# Mutating an antibody Fv against a Taibaiella TlpA family reductase

The target was a TlpA family protein disulfide reductase from Taibaiella, possibly just one domain of it. The site combined loops with adjoining helices, presenting both charged and hydrophobic side chains.

Target sequence: MSKESVAVFFINLMLNLKKFSEFRTFADIWQDFWTLFYSVNITDMKRILALATGLFLTVMAHAQTAELPETTIKDVNNGKKVAFNQTFEKGKVTVVSFWATWCVPCKKEIKNIREKLTDWKKEADFNYMTVSIDESRAEGLVRSYAKSQGWDFPYYIDANSDLKRSLNFQNVPFTIIVDKTGKVVFMHTGYEEGGEEEVFAKVKELSAK

Starting Fv: VH: EVQLVESGGGLVQPGGSLRLSCAASEFTSSSSGMSWVRQAPGKGLEWVSVIYYDGRIAYADSVKGRFTISRDNSKNTLYLQMNSLRAEDTGVYYCARDISFAILYWGQGTLVTVSS VL: DIQMTQSPSSLSASVGDRVTITCQASQDDIEFINWYQQKPGKAPKLLIFDTDVRLTGVPSRFSASGSGTDFTFTISSLQPEDIATYYCHQADELYSTFGQGTRLEIK

Here is the predicted structure of the unmutated complex.
Amino acid sequence: MSKESVAVFFINLMLNLKKFSEFRTFADIWQDFWTLFYSVNITDMKRILALATGLFLTVMAHAQTAELPETTIKDVNNGKKVAFNQTFEKGKVTVVSFWATWCVPCKKEIKNIREKLTDWKKEADFNYMTVSIDESRAEGLVRSYAKSQGWDFPYYIDANSDLKRSLNFQNVPFTIIVDKTGKVVFMHTGYEEGGEEEVFAKVKELSAK
Amino acid sequence: EVQLVESGGGLVQPGGSLRLSCAASEFTSSSSGMSWVRQAPGKGLEWVSVIYYDGRIAYADSVKGRFTISRDNSKNTLYLQMNSLRAEDTGVYYCARDISFAILYWGQGTLVTVSS
Amino acid sequence: DIQMTQSPSSLSASVGDRVTITCQASQDDIEFINWYQQKPGKAPKLLIFDTDVRLTGVPSRFSASGSGTDFTFTISSLQPEDIATYYCHQADELYSTFGQGTRLEIK
């Protein structure tokens, strides 16, 4: 890896890390990197690359295995509030579909998943749930829709958008997969016909582990 | 939620003006709006106007250019300014809250009568 | 402008009868269709939204269906308290249109 390639890698890494606030200011980190970069020889470049690779792997690990938010959501069926991180069953993969009553592609995705859910559960041991991003005044519409569709899986509402903010997504459809340990390991925005098959392929991979 | 309460209806001569008010709650999403819907005596519902959280506004062709919808977020109040009133504008005017493209909450209505 | 042609304009039926009301849209690109009940002297009340989704608390005898330009509202077994005028309604991001209404009476 050339000196220029290492520098570009670190620049991109530092730009992406600024938002996590786990590091000193971006300017300070940038200054430290360039100071180190210009002061070393070829042997030290191998050591710098090893440290950069280690830092990158640590950052990528954190980015790939986000902790579940403790954010309060509401079970639409029974009206009880629950912490999001407490809705998951340890030892099972869980798929979460975020949707809204005004979201046509969301409704199509969930309908297609529901139609396949019985067969999919014969192939992999996993749970499915939905979370609406509708405002609190629309909770009755969410409940009515869920009942009209015969949903027999859990369905919740994030009526104050706290969970949406904690997971940092802007648009629905939005789908996440939580692994057997309770970590978010997959996120996807949008839906096109057949896209639910890619989600299930990931579920099978994660359930086999 | 708080009940929607209209006021400002009354008797007015053709060509006159009137401003309707509606006490309303805050908006929380771009798919949430406030509407005016009217109903002439013995007739059906006619959508008049909408204003959304993000400021988008639309009017029915029958009132465009004569009516102005507005709101004051600090007072949680929806307004309908009606100018150049005609006899066919007579009716009950409902304040309505649009949620997910359905009218989920309706006020009790205020009567506007336009006659000589 | 989208037009919603509702029929019949009025209807008289006996308790226990199946009642059907139809709406036809002037365009086939309708995203949201809703149905309202208005009892004499009262504001309208939403019964069904998103073509066929009955609100919680609305009796199961009310149902609706449709696609394209043709939409249907049904009362499977008419009850005395169902005397009202019924409206279909289409909405998109900016504009909305009501059908002219169907006045339902008991024989």

HC and LC mark the binder's heavy and light chains; other residues belong to the target. Numbering is sequential along each chain, not by an antibody scheme. Every structure and binding outcome here was predicted, with no affinity measurements behind it.

Initially, HC S31, HC S100, HC F101 and LC F32 gathered around W102. HC I99, HC L104, LC F49 and LC V53 covered the helical stretch from R137 to S148, and LC D50 formed a salt bridge with K107. Each step was compared with the incumbent, the best design up to that point.

## Step 1: HC S100W and LC R54S

With HC S100W and LC R54S, the Fv was far less likely to bind, by the model. In CDR-H3, HC S100 had hydrogen-bonded to T101 and nestled against W102, whereas LC R54 only grazed S144. Tryptophan may have been too bulky, but the variant had no reliable pose in which to check. The start remained the incumbent.

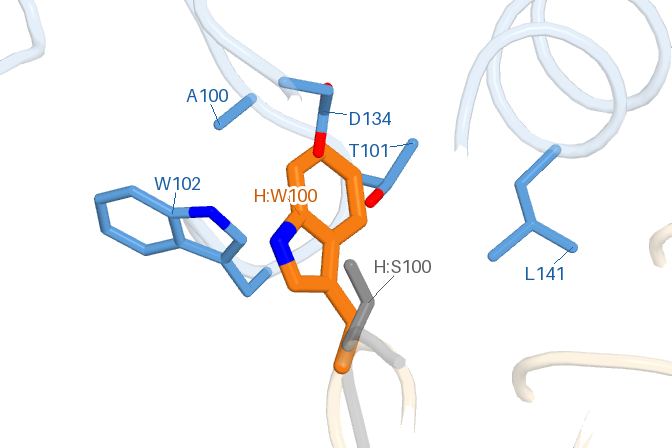
HC S100W is overlaid on the earlier pose near T101 and W102, with the old side chain gray, the new one orange and target residues blue. In every panel, a dashed line is a polar contact in that particular model; the text goes by what most predictions agree on, which may be fewer bonds.

## Step 2: HC F27D and LC L55S

HC F27D with LC L55S left the modelled interface essentially unchanged. Before and after, HC 27 only brushed R137 and LC 55 brushed L141 and S144, so neither hydrophobic side chain seemed essential. HC T28 lost its hold on E135, and LC T56 its backbone hydrogen bond to S144. The incumbent stayed.

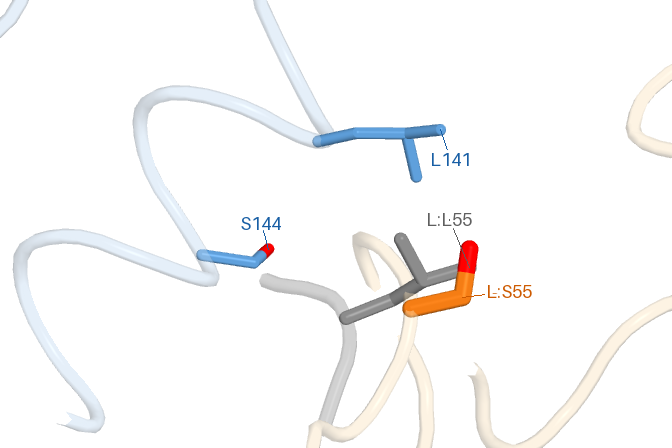
LC L55S is shown beside L141 and S144.

## Step 3: HC S29D, HC L104Y and LC F49L

The modelled interface deteriorated sharply with HC S29D, HC L104Y and LC F49L, which were dropped. HC L104 and framework residue LC F49 had both rested on L141, and CDR-H1's HC S29 lay near E135. Reshaped packing or repulsion between acids could have been responsible, but no dependable pose emerged.

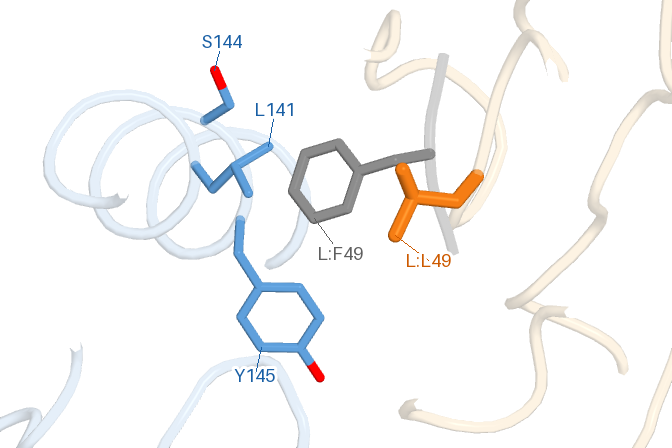
LC F49L is shown with L141, S144 and Y145.

## Step 4: HC S29M and LC V53N

HC S29M plus LC V53N made binding much less likely, by the model. HC S29 had hardly engaged E135, but CDR-L2's LC V53 had sat against S144, Y145 and S148. Polar asparagine perhaps suited that helix face poorly. Without a trustworthy pose this remained a guess, and neither mutation was kept.

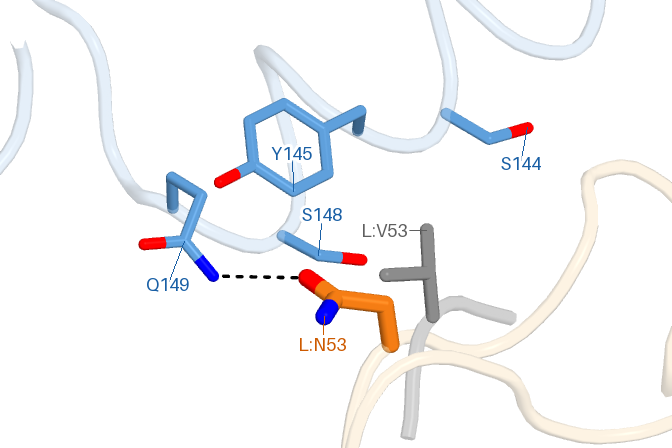
LC V53N is shown against S144, Y145 and S148.

## Step 5: HC S100V and HC F101Q

Combining HC S100V and HC F101Q caused a large deterioration in the modelled interface. Valine removed the hydroxyl available to T101, and glutamine removed an aromatic ring from W102. Either loss could have mattered, and the model could not place the variant with confidence. The start still stood.

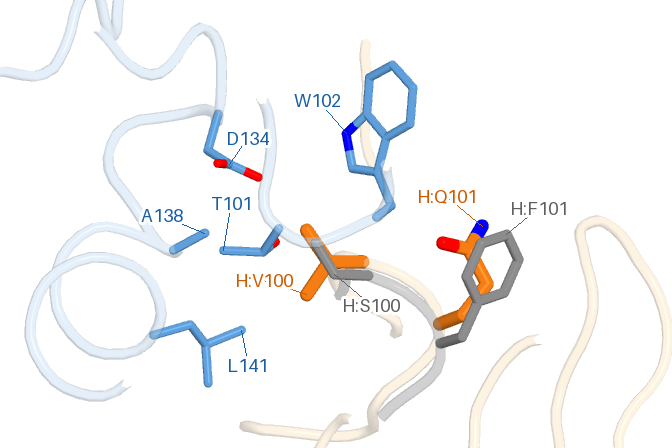
HC S100V and HC F101Q are shown near T101 and W102.

## Step 6: HC S29G and HC S30E

The modelled interface improved with HC S29G and HC S30E. HC S30 had lacked a steady partner, while the longer, negatively charged glutamate reached K164 and formed a salt bridge. Glycine, like serine, merely skimmed E135. The charge pair was the visible gain, though added loop flexibility might have helped. This became the incumbent.

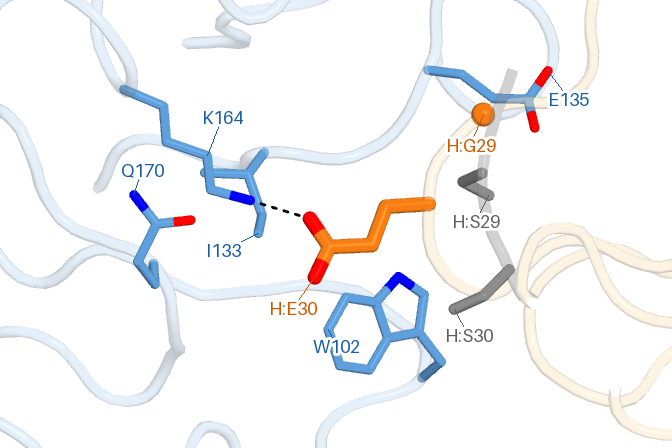
HC S29G and HC S30E are shown with W102, E135 and K164.

## Step 7: HC S100T and LC L55F

HC S100T and LC L55F left the design far less likely to bind, by the model. Threonine preserved serine's contacts with T101 and W102, and phenylalanine packed on G140 and L141, where leucine had made only glancing contact. HC Y105 and LC T56 gained hydrogen bonds to the target backbone, but LC F32 came off W102. These changes did not readily explain so large a drop. Both mutations were discarded.

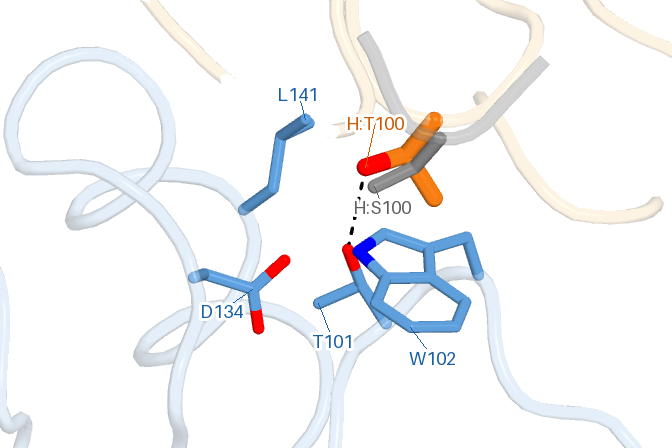
HC S100T is shown beside T101 and W102.

## Step 8: HC G29H and HC L104I

With HC G29H and HC L104I, the modelled interface deteriorated. Histidine went beyond glycine's reach, packing on E135 and hydrogen-bonding to the I133 backbone. Isoleucine, like leucine, lay against L141. Its different branching might have fitted less well, but the contacts left the result unexplained. The incumbent held.

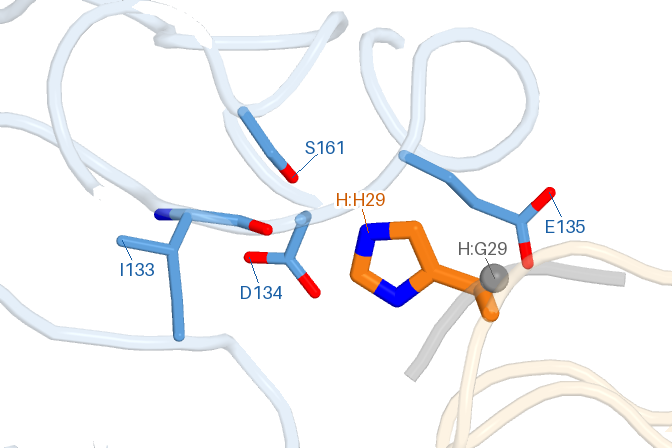
HC G29H is shown near I133 and E135.

## Step 9: HC E30R and LC F32Y

The Fv carrying HC E30R and LC F32Y was less likely to bind, by the model. Reversing the charge at HC 30 removed the K164 salt bridge, leaving arginine just brushing N171. In CDR-L1, tyrosine exchanged phenylalanine's packing on W102 for a hydrogen bond to its backbone. Both were plausible costs, and neither mutation was retained.

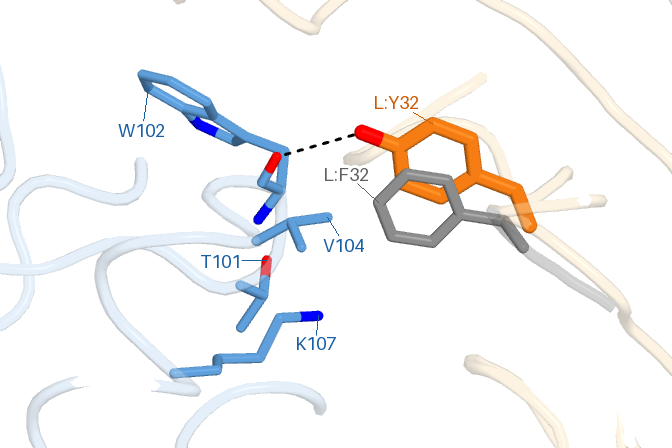
LC F32Y is shown with W102 and V104.

## Step 10: HC S31G and HC I57T

HC S31G together with HC I57T improved the modelled interface. Glycine gave up most of serine's contact with W102, but neighbouring HC E30 gained a backbone hydrogen bond to that tryptophan. Glycine may have let the loop settle differently. HC 57, in CDR-H2, had no steady contact either way, so any contribution was presumably indirect. The pair joined the incumbent.

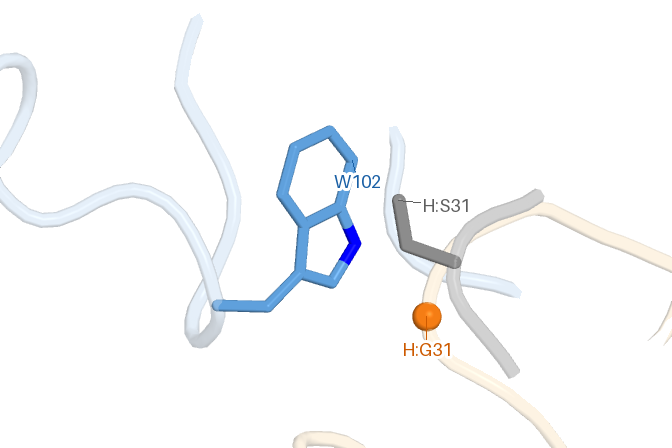
HC S31G is shown next to W102.

## Step 11: HC I99L and LC A91S

By the model, HC I99L with LC A91S was much less likely to bind. HC I99 had packed on A138 and L141, whereas leucine touched its surroundings only lightly. LC 91 stayed off the target. HC Y105 gained a hydrogen bond to the R137 backbone, but HC E26 lost its bond to R137 and HC S100 its packing on W102. The interface seemed to have loosened, and the incumbent stayed.

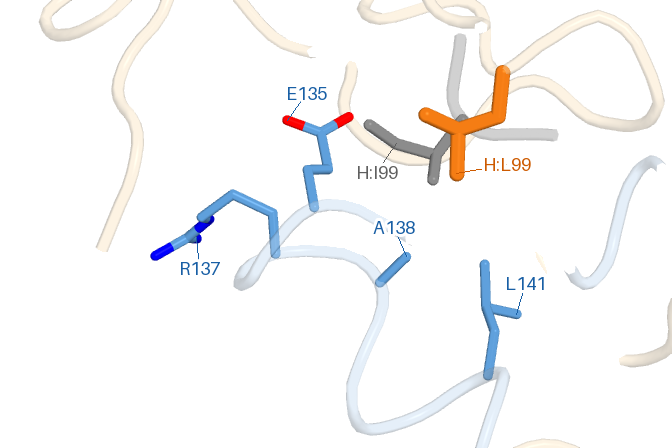
HC I99L is shown among E135, R137, A138 and L141.

## Step 12: HC T28G, HC I99L and LC F32Y

The modelled interface deteriorated under HC T28G, HC I99L and LC F32Y. Leucine now packed on E135, R137 and A138. Glycine lost threonine's hydrogen bond to E135, and tyrosine again bonded to the W102 backbone, replacing phenylalanine's packing on W102 and V104.

Nearby, HC E26 swapped its backbone bond to R137 for a salt bridge but approached the like-charged E135. HC G29 took up a hydrogen bond to E135 as HC S32 lost one, and HC F101 slipped off W102. Thinner cover on W102 was one possible cause. Nothing was carried forward.

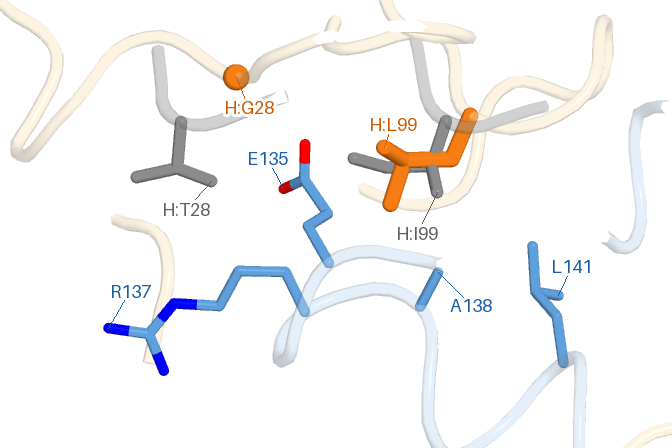
HC T28G and HC I99L are shown with E135, R137 and A138.

## Step 13: HC E30A and HC S100T

HC E30A and HC S100T made the Fv less likely to bind, by the model. HC E30 was by now engaging W102 rather than K164, and alanine kept that packing and backbone hydrogen bond. Threonine also matched serine's contacts. Lost charge or added branching might have mattered, but the contacts offered no explanation. The incumbent was retained.

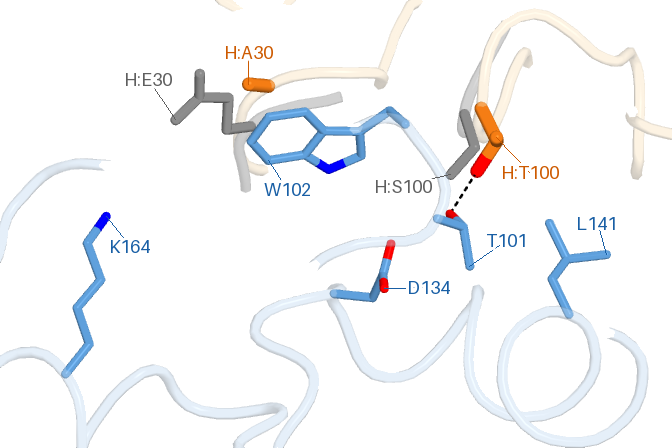
HC E30A and HC S100T are shown with T101, W102 and K164.

## Step 14: HC G29R, HC I99L and LC L94E

With HC G29R, HC I99L and LC L94E, the modelled interface improved. Where glycine had scarcely reached the target, arginine lay along E135 and hydrogen-bonded to S161 and the backbones of I133 and A159. Its long, positive, donor-rich side chain seemed well matched to this acidic loop region.

Leucine packed on E135, R137 and A138, leaving isoleucine's contact with L141 behind, and LC 94 remained off the target. HC Y105 traded packing on R137 for a bond to its backbone, while HC S32 lost its bond to E135. Arginine was the likeliest contributor, though it was not tested alone. This became the incumbent.

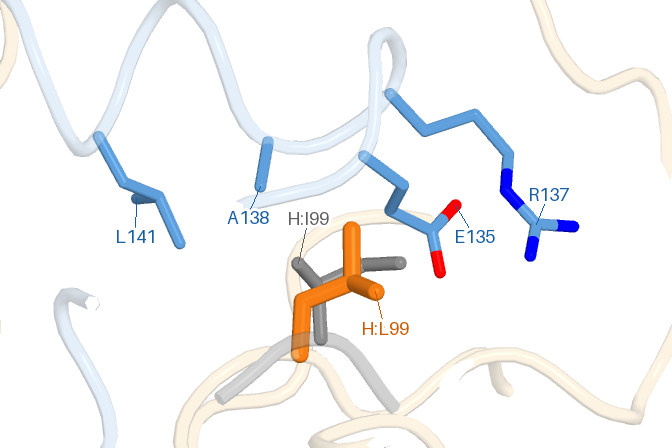
HC I99L is shown with E135, R137, A138 and L141.

## Step 15: HC F101D and LC F49Y

HC F101D plus LC F49Y made the modelled interface deteriorate steeply. The pose shifted: LC 49 left L141 and S144 for N160 and D162, hydrogen-bonding to the latter, and HC 101 went from grazing W102 to grazing N160. HC S25 and HC E26 lost their bonds to R137, as did HC R29 to A159. Added polarity at either position may have disfavored the original placement. Both mutations were rejected.

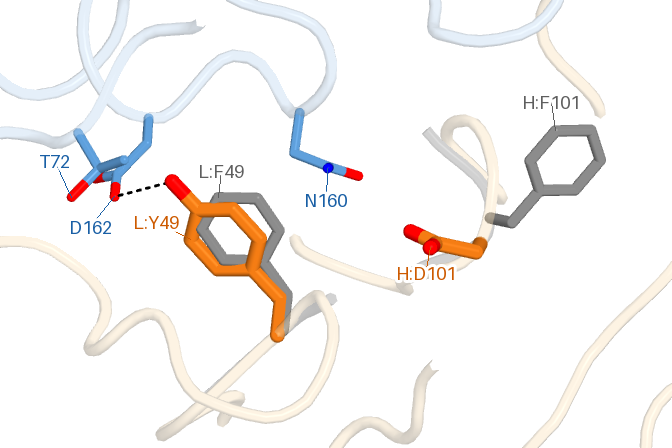
LC F49Y and HC F101D are shown near T72, N160 and D162, with the old binder overlaid on the new pose.

## Step 16: HC R97D and LC R54L

The design with HC R97D and LC R54L was less likely to bind, by the model. Aspartate turned a like-charge encounter with R137 into a salt bridge, while LC 54 still only brushed S144. However, HC S25 lost its hydrogen bond to R137, and HC R29 those to A159 and S161. The weakened network may have outweighed the charge pair, and the incumbent stood.

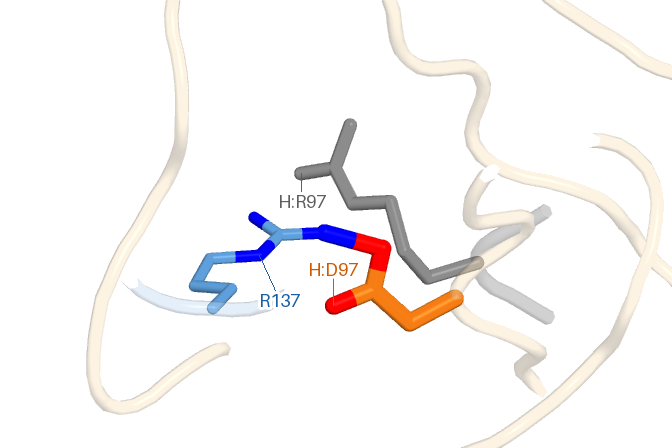
HC R97D is shown beside R137.

## Step 17: HC R29G, HC S32V and LC R54G

A large deterioration in the modelled interface followed HC R29G, HC S32V and LC R54G. Glycine surrendered all of arginine's contacts. Valine packed on E135, which serine had only skimmed, and HC T28 regained its bond there, while LC 54 stayed peripheral. Losing arginine probably hurt, but earlier incumbents had tolerated glycine, so the other mutations may have shared the cost. None was kept.

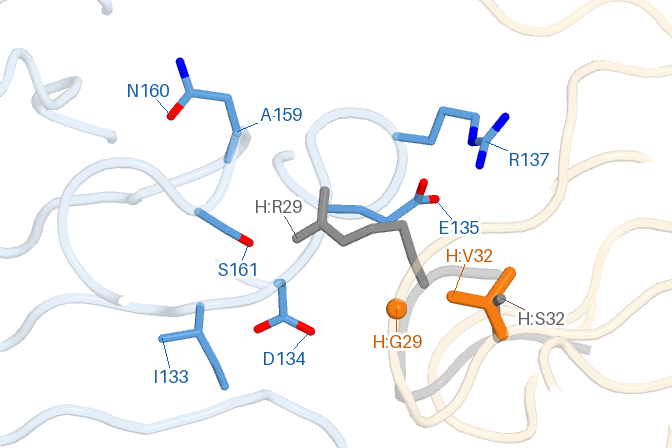
HC R29G and HC S32V are shown with I133, E135, A159 and S161.

## The final design

The step 14 design was the overall best, with a confidently predicted interface, and was far more likely to bind than the start, by the model. It carried HC S29R, HC S30E, HC S31G, HC I57T, HC I99L and LC L94E.

Final Fv: VH: EVQLVESGGGLVQPGGSLRLSCAASEFTREGSGMSWVRQAPGKGLEWVSVIYYDGRTAYADSVKGRFTISRDNSKNTLYLQMNSLRAEDTGVYYCARDLSFAILYWGQGTLVTVSS VL: DIQMTQSPSSLSASVGDRVTITCQASQDDIEFINWYQQKPGKAPKLLIFDTDVRLTGVPSRFSASGSGTDFTFTISSLQPEDIATYYCHQADEEYSTFGQGTRLEIK

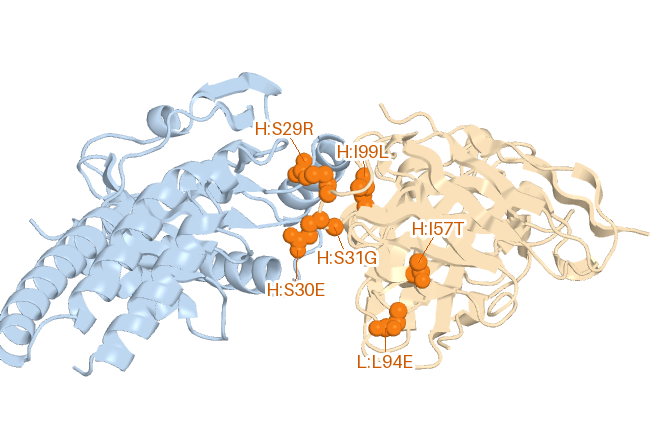
The final complex is shown with the target pale blue, the binder pale orange and side chains that differ from the start as orange spheres.

## What the target wanted from a binder

Because mutations came in groups, individual preferences remained inferences. Around W102, the predictions favored a small hydroxyl side chain at HC 100 to bond with T101, phenylalanine at LC 32, and glutamate followed by glycine at HC 30 and 31. At the acidic loop, they favored a long hydrogen-bond donor, HC R29, reaching I133, A159 and S161.

Along the helix, the favored design used hydrophobic packing from HC L104 and LC F49 on L141, and from LC V53 near Y145. HC 99 was aliphatic, with leucine's success depending on the accompanying mutations. Polar contacts completed the interface: HC S25, HC E26 and HC Y105 with R137, LC T56 with S144, and LC D50 with K107.

The predictions disfavored variants that enlarged or branched HC 100, replaced HC E30, HC L104 or LC F49, or made HC 101, LC 32 or LC 53 more polar. They also argued against adding a salt bridge or hydrogen bond at the expense of the contacts around it.